# Designing a minibinder for ribosomal protein bS6

The target is bS6, a protein of the bacterial small ribosomal subunit. Its binding site lies across a sheet of strands and the adjoining loops.

Target sequence: MANNYETLVLLSPELAEDNRKEILSNLTSIVDREGGTMVETDDWGMRQLAYPVEKQTRGYYVRLVYTAPGALVAELERNIRITDGIYKFMTVKLAA

Starting binder, 64 residues: GEEEELIKMIREAFKNEDNLDAEELVKYAKRAYKLKKKGISPVMEELLREVLIKLFEMGVEVNF

In silico complex, binder last:
Amino acid sequence: MANNYETLVLLSPELAEDNRKEILSNLTSIVDREGGTMVETDDWGMRQLAYPVEKQTRGYYVRLVYTAPGALVAELERNIRITDGIYKFMTVKLAA
Amino acid sequence: GEEEELIKMIREAFKNEDNLDAEELVKYAKRAYKLKKKGISPVMEELLREVLIKLFEMGVEVNF
């Protein structure tokens, strides 16, 4: 049973564009591989942070929009947690 | 309508960021997502981004 999810990730401002693209490509491939469907990769760009995160005052926000079974989200989040360059994430499960 | 009312509420809440309440922001996010099913303006989209970023900064877990 597939649900609608959005995962907001905060990436290091120190990542080069190619490194960011590689990280995001890896995450989207997990969604596809694990039985989900990417809907959108919403690039919000570099933004000033209200409080430092990992000693940085800026960070790069991207919102991943996808459908997935619940088990996929756990796998995606596990991979996010071990990815150098991703500082924080937040997943929102949307109502049907 | 509903979207314009929500825009006003979010803008009013952000006038004093020191008094922002996580429960209130969650309610605004839920309402915005409900409206988003029908389509929302670029203004509402950006405000939703700001609400989500604020919840994210506050460390609030969001489950609808």

All structures and binding effects here are computed predictions, and none has been measured. Each mutant is compared with the parent, the best design so far, which changes only when a substitution is carried forward. Residues belong to the binder unless assigned to the target.

## Mutant 1

Is binding impaired by changing tyrosine 33 to phenylalanine?

Prediction: Yes, severely. Tyr33, in helix 2, hydrogen-bonds to target Glu6 and rests against target Leu94. Phenylalanine lacks only the hydroxyl, yet the mutant has no reliable pose, suggesting that this bond matters.

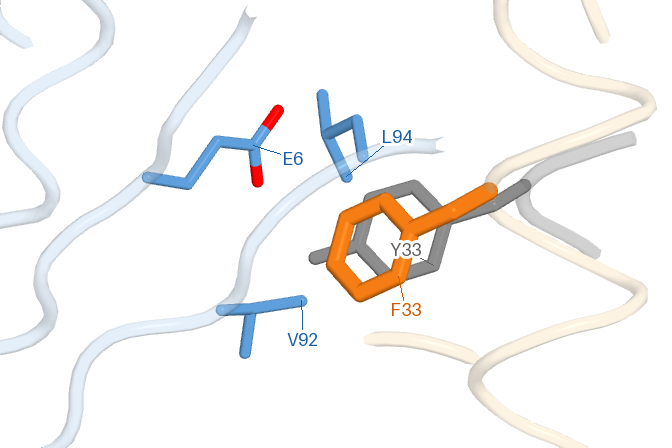
Tyrosine 33 (gray) to phenylalanine (orange), with target Glu6, Val92 and Leu94 in blue. The close-ups each come from a single predicted structure, whose polar contacts are dashed; some don't hold up in repeat predictions, and the text doesn't count them.

## Mutant 2

Is isoleucine 53 to tryptophan a help, a hindrance, or neither?

Prediction: A major hindrance. Ile53, in helix 3, nestles among target Trp44, Arg47 and Tyr61. No dependable complex emerges with tryptophan, whose double ring is probably too bulky.

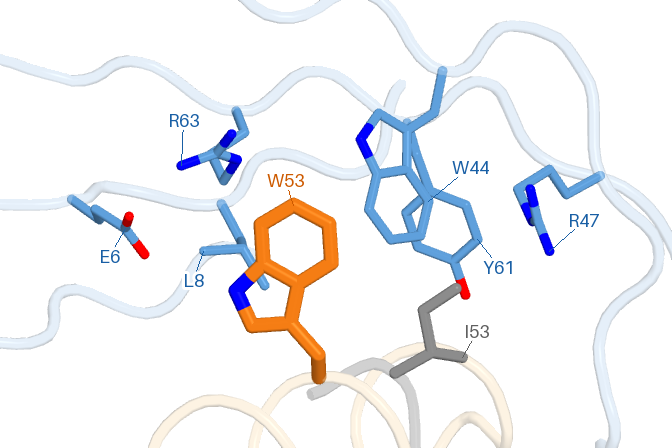
Isoleucine 53 to tryptophan, with target Trp44, Arg47 and Tyr61.

## Mutant 3

What happens to binding if we change lysine 37 to glutamate?

Prediction: It stays about the same. Lys37, in helix 2, hydrogen-bonds to the backbone of target Ala96. Glutamate makes no lasting contact, so that bond appears dispensable.

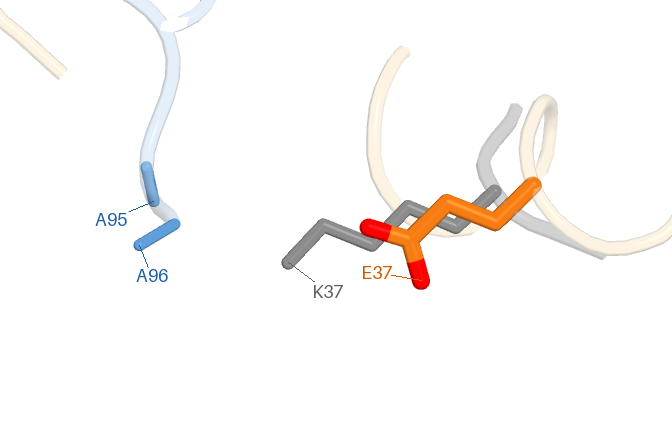
Lysine 37 to glutamate, with target Ala95 and Ala96.

## Mutant 4

Say we change arginine 49 to leucine. Gain, loss, or no real change in binding?

Prediction: A large loss. Arg49, in helix 3, forms a salt bridge with target Asp42 and lies against target Trp44. The mutant cannot be placed reliably; a purely hydrophobic side chain may suit these charged surroundings poorly.

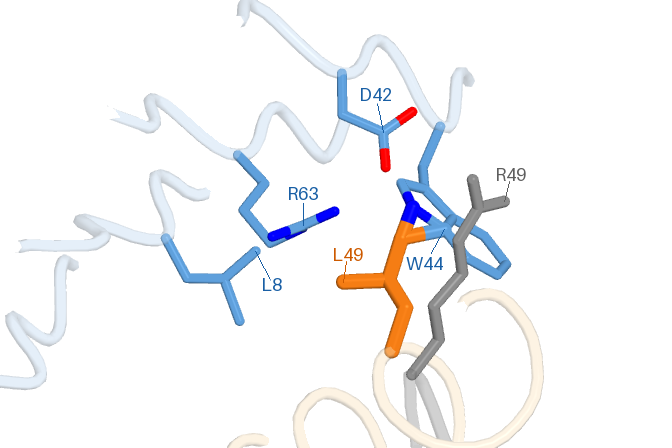
Arginine 49 to leucine, with target Asp42 and Trp44.

## Mutant 5

Does changing tyrosine 33 to tryptophan impair binding?

Prediction: Yes, greatly. The pose becomes uncertain. Tryptophan can donate a hydrogen bond, but its larger ring probably cannot reproduce tyrosine's fit against target Glu6 and Leu94.

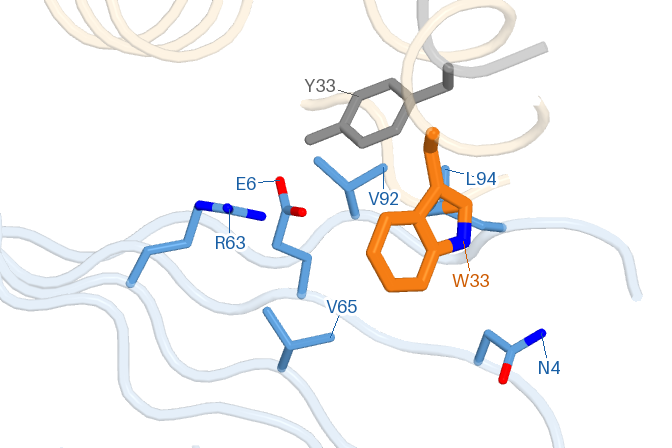
Tyrosine 33 to tryptophan, with target Glu6, Arg63 and Leu94.

## Mutant 6

What is the verdict on isoleucine 53 to tyrosine: help, hindrance, or neither?

Prediction: A severe hindrance. As with tryptophan, no convincing pose results. The space beside target Trp44, Arg47 and Tyr61 seems to prefer a compact, branched side chain to a ring.

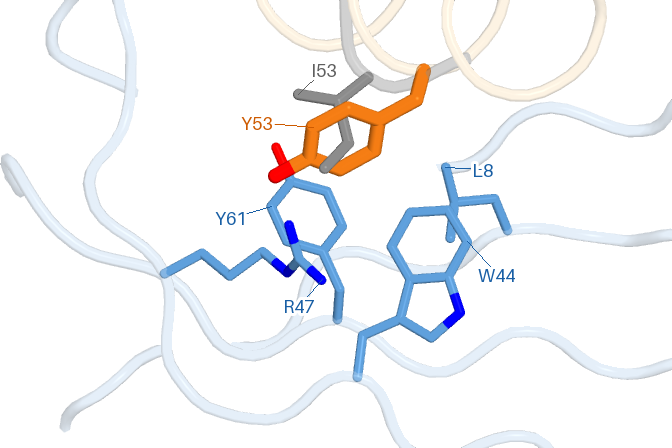
Isoleucine 53 to tyrosine, with target Trp44, Arg47 and Tyr61.

## Mutant 7

What happens to binding with both isoleucine 53 to glutamate and glutamate 57 to methionine?

Prediction: It falls sharply. A charge replaces Ile53's hydrophobic packing, while Glu57 in helix 3 only grazes target Ala50 and Lys88 in the parent. Burying a charge could be costly, but the pose is unreliable and neither substitution is tested alone.

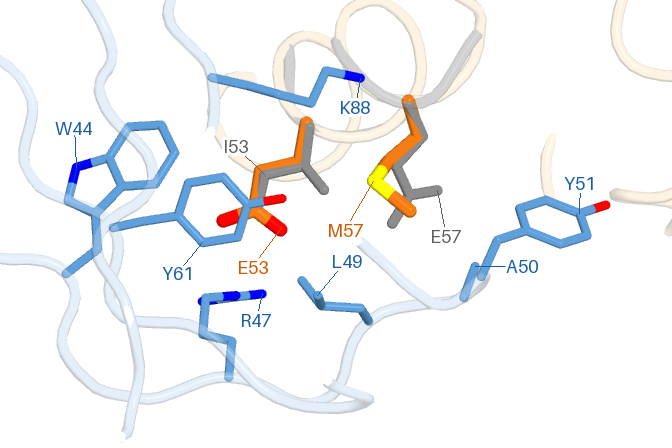
Isoleucine 53 to glutamate and glutamate 57 to methionine, overlaid on the parent's pose, with target Trp44, Ala50, Tyr61 and Lys88.

## Mutant 8

Suppose we change tyrosine 33 to glutamate. Gain, loss, or no real change?

Prediction: A loss. The binder has no clear placement. Glutamate removes the ring and the hydrogen-bond donor facing target Glu6, and its charge may repel that residue.

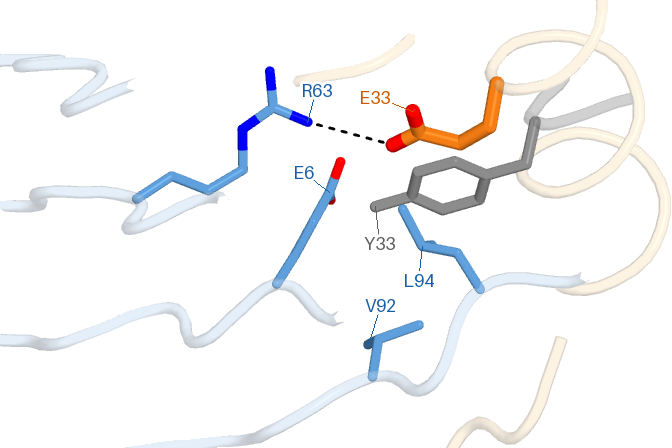
Tyrosine 33 to glutamate, with target Glu6, Arg63 and Leu94.

## Mutant 9

Is binding impaired by changing glutamate 50 to tryptophan?

Prediction: Yes, it is impaired. Glu50, in helix 3, only brushes target Arg47, yet the mutant lacks a trustworthy pose. So slight a contact does not explain the result.

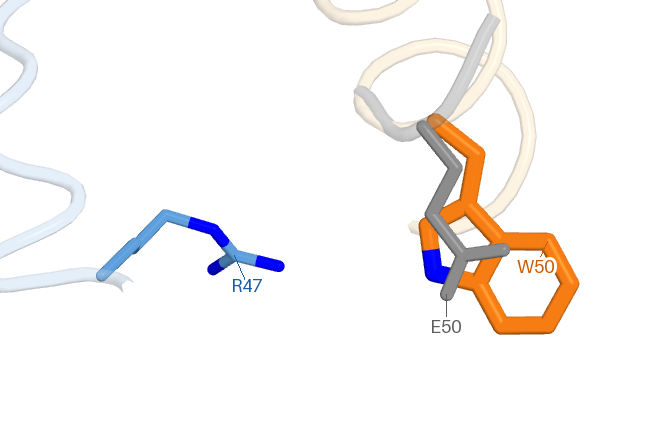
Glutamate 50 to tryptophan, with target Arg47.

## Mutant 10

Would leucine 52 to arginine help binding, hinder it, or do neither?

Prediction: It helps. Leu52, in helix 3, rests against target Trp44. Arginine's long side chain keeps that contact and adds a salt bridge to target Glu6, the likely source of the gain.

Elsewhere, Glu61 now meets target Met90, and Asn63 hydrogen-bonds to the backbone of target Lys93. Tyr33 loses its packing against target Glu6 and Leu94, and Phe64 also parts from that leucine. The substitution is carried forward.

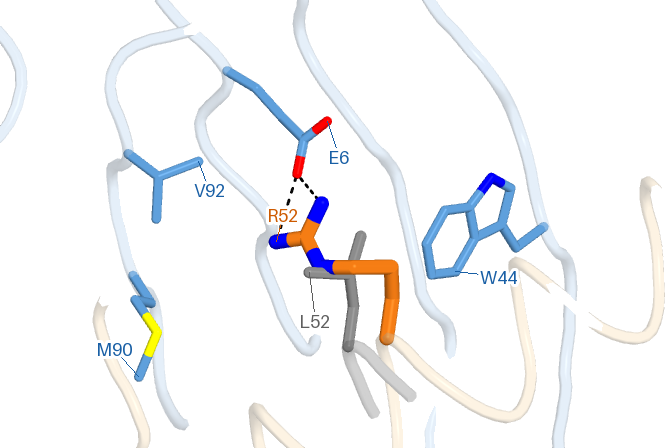
Leucine 52 to arginine, with target Glu6 and Trp44.

## Mutant 11

How does binding respond if we change phenylalanine 56 to tryptophan?

Prediction: It drops steeply. Phe56, in helix 3, sits among target Leu8, Leu10, Tyr61, Lys88, Phe89 and Met90. Tryptophan stays in this largely hydrophobic patch but loses target Leu10 and a backbone hydrogen bond to target Lys88.

Ile53, Glu57 and Glu61 also lose contacts, with target Arg47, Ala50 and Met90 respectively, suggesting that the larger ring shifts the binder.

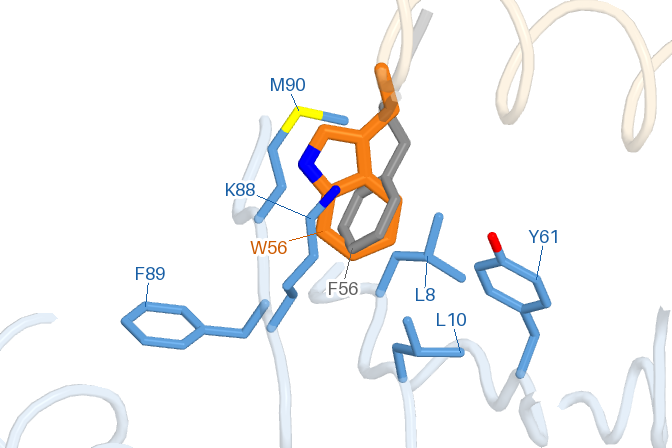
Phenylalanine 56 to tryptophan, with target Leu8, Leu10, Tyr61, Lys88 and Met90.

## Mutant 12

Say we change glutamate 61 to aspartate. Gain, loss, or no real change?

Prediction: A large loss. Glu61, in the binder's terminal loop, leans on target Met90. Aspartate keeps the charge but may be too short to do likewise, though no dependable pose is available to check.

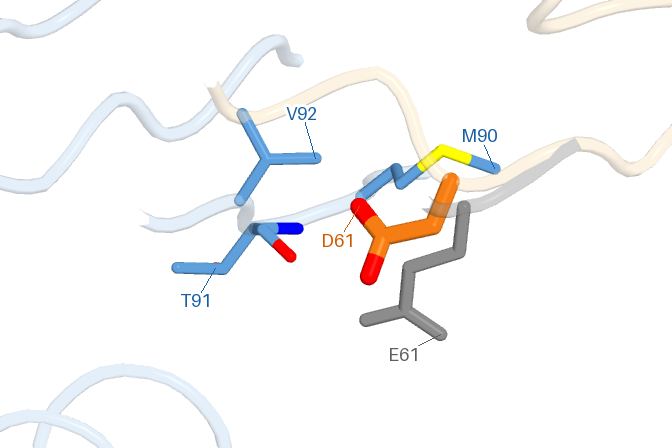
Glutamate 61 to aspartate, overlaid on the parent's pose, with target Met90, Thr91 and Val92.

## Mutant 13

Does changing phenylalanine 64 to valine impair binding?

Prediction: Yes, severely. Phe64, the last residue, touches target Val92 and pairs backbone to backbone with target Lys93. Valine keeps both contacts and adds target Leu94 and Ala95, while Tyr33 and Lys37 gain packing.

However, Arg52 leaves target Trp44, Glu61 leaves target Met90, and Asn63 loses its bond to target Lys93. These losses may outweigh the new contacts.

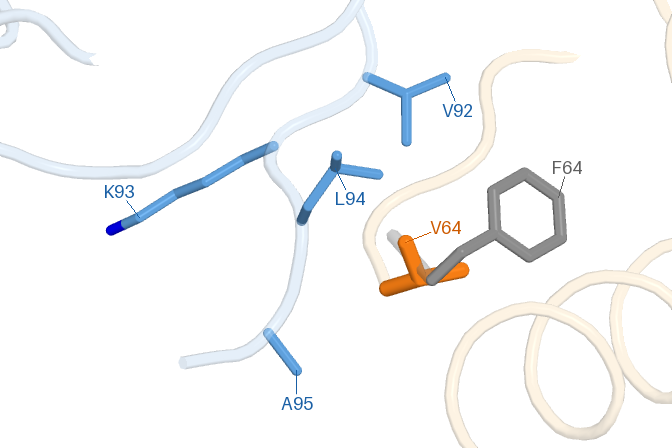
Phenylalanine 64 to valine, with target Val92, Lys93, Leu94 and Ala95.

## Mutant 14

Together, are glutamate 61 to lysine and asparagine 63 to aspartate a help, a hindrance, or neither?

Prediction: A help. Like their predecessors in the loop, Lys61 lies against target Met90, and Asp63 touches target Lys93 and hydrogen-bonds to its backbone. Unchanged contacts leave the gain unexplained, although the new charges may suit the surface better. Both substitutions are carried forward, and neither can be credited alone.

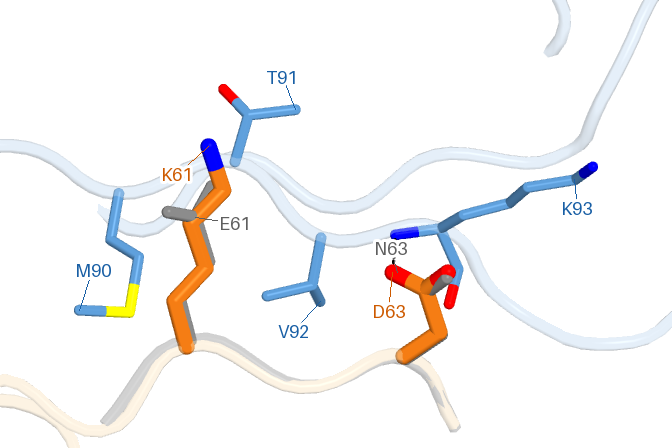
Glutamate 61 to lysine and asparagine 63 to aspartate, with target Met90 and Lys93.

## Mutant 15

What happens to binding on changing arginine 52 to histidine and lysine 61 to tryptophan?

Prediction: It decreases greatly. Histidine, shorter and mostly neutral, is unlikely to keep the salt bridge to target Glu6, and tryptophan may crowd target Met90. The pose is uncertain, and either substitution could be responsible.

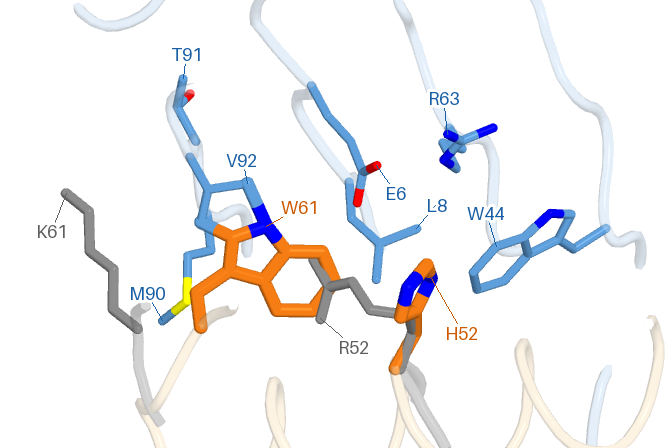
Arginine 52 to histidine and lysine 61 to tryptophan, with target Glu6, Trp44 and Met90.

## Mutant 16

Suppose we change lysine 61 to threonine and phenylalanine 64 to aspartate. Gain, loss, or no real change?

Prediction: A heavy loss. Thr61 only skims target Met90 and Val92, and Asp64 gives up phenylalanine's hold on target Val92 and Lys93. Glu57 and Asp63 lose hydrogen bonds to the target backbone too. The loop seems to need more nonpolar surface, though the two effects cannot be separated.

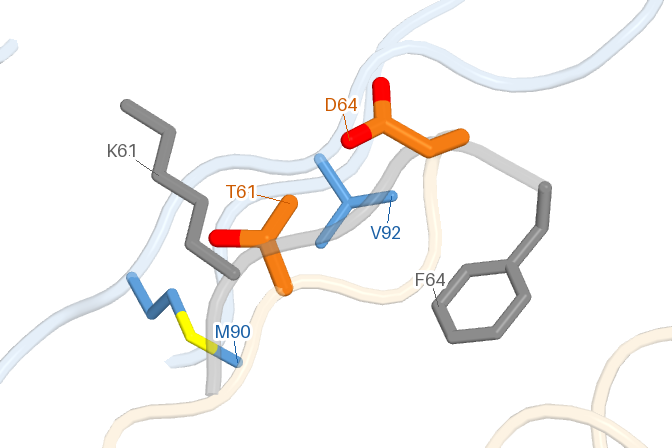
Lysine 61 to threonine and phenylalanine 64 to aspartate, with the parent overlaid on the new pose beside target Met90 and Val92.

## Mutant 17

Is binding impaired by changing arginine 49 to glutamate?

Prediction: No, it is roughly preserved. Arg49 pairs with target Asp42 but sits near the like charge of target Arg47. Glutamate pairs with that arginine instead and still rests on target Trp44. Meanwhile Glu46 loses its bridge to target Arg47, and Arg52 gains contact with target Leu8.

Either charge thus finds a partner, which may explain why glutamate is tolerated where leucine is not. The parent keeps Arg49.

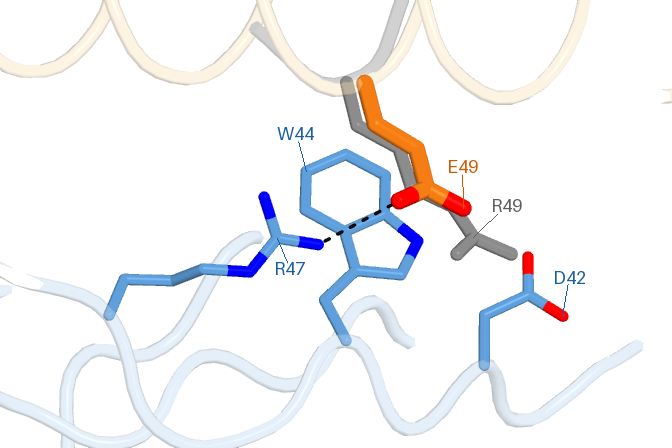
Arginine 49 to glutamate, with target Asp42, Trp44 and Arg47.

## Mutant 18

Is valine 62 to alanine a help, a hindrance, or neither?

Prediction: A help. Both residues only graze target Val92. With alanine, Lys61 gains a hydrogen bond to the backbone of target Thr91, while Asp63 loses its bond to target Lys93. The smaller side chain may let the loop settle better along the strand. The substitution is carried forward.

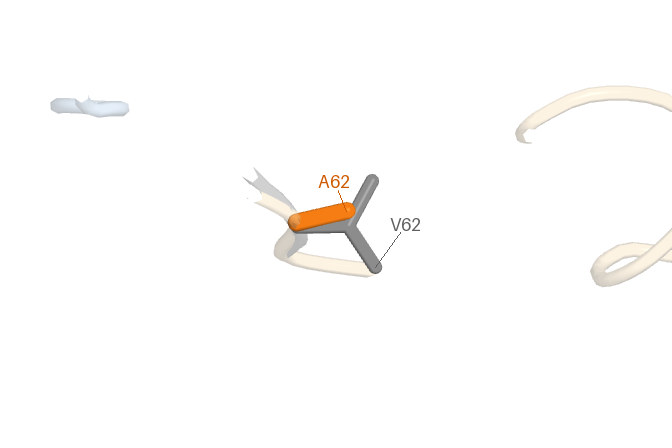
Valine 62 to alanine, with no target residue near enough to be drawn.

## Mutant 19

What happens to binding if we change glutamate 57 to lysine and valine 60 to glutamate?

Prediction: It falls sharply. In the parent, Glu57 hydrogen-bonds with target Ala50 and Tyr51 and lies against the latter, while loop residue Val60 brushes target Met90. The mutant has no reliable placement. The charge reversal, the new charge near a hydrophobic residue, or both could be responsible.

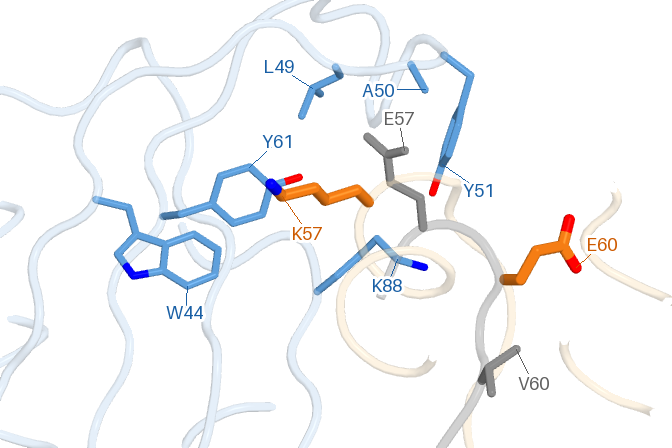
Glutamate 57 to lysine and valine 60 to glutamate, with target Ala50, Tyr51 and Lys88.

## What this target wants from a binder

Mutant 18 is the best design, predicted to bind far better than the start. It combines leucine 52 to arginine, glutamate 61 to lysine, valine 62 to alanine and asparagine 63 to aspartate, and its interface is modelled with confidence.

Final sequence: GEEEELIKMIREAFKNEDNLDAEELVKYAKRAYKLKKKGISPVMEELLREVRIKLFEMGVKADF

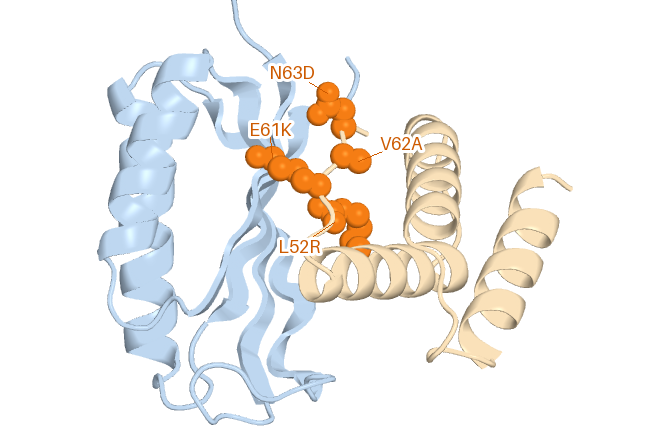
The final complex, with the target pale blue, the binder pale orange and side chains that differ from the start as orange spheres.

The predictions favor a closely fitted hydrophobic center on helix 3: Ile53 against target Trp44 and Tyr61, and Phe56 in the patch around target Leu8, Leu10 and Met90. Beside it, they favor polar partners for target Glu6, namely Tyr33's hydroxyl and Arg52's positive charge. Position 49 accepts arginine or glutamate, and Glu57 meets the target loop at Ala50 and Tyr51.

Along the target strand from Met90 to Lys93, they favor a long, flexible side chain at binder position 61, a small one at 62 and phenylalanine at 64, with Lys61 and Asp63 supported as a pair. They argue against larger rings at 53 or 56, tryptophan at 50, leucine at 49, replacing Tyr33, and shortening the side chains at 61 or 64.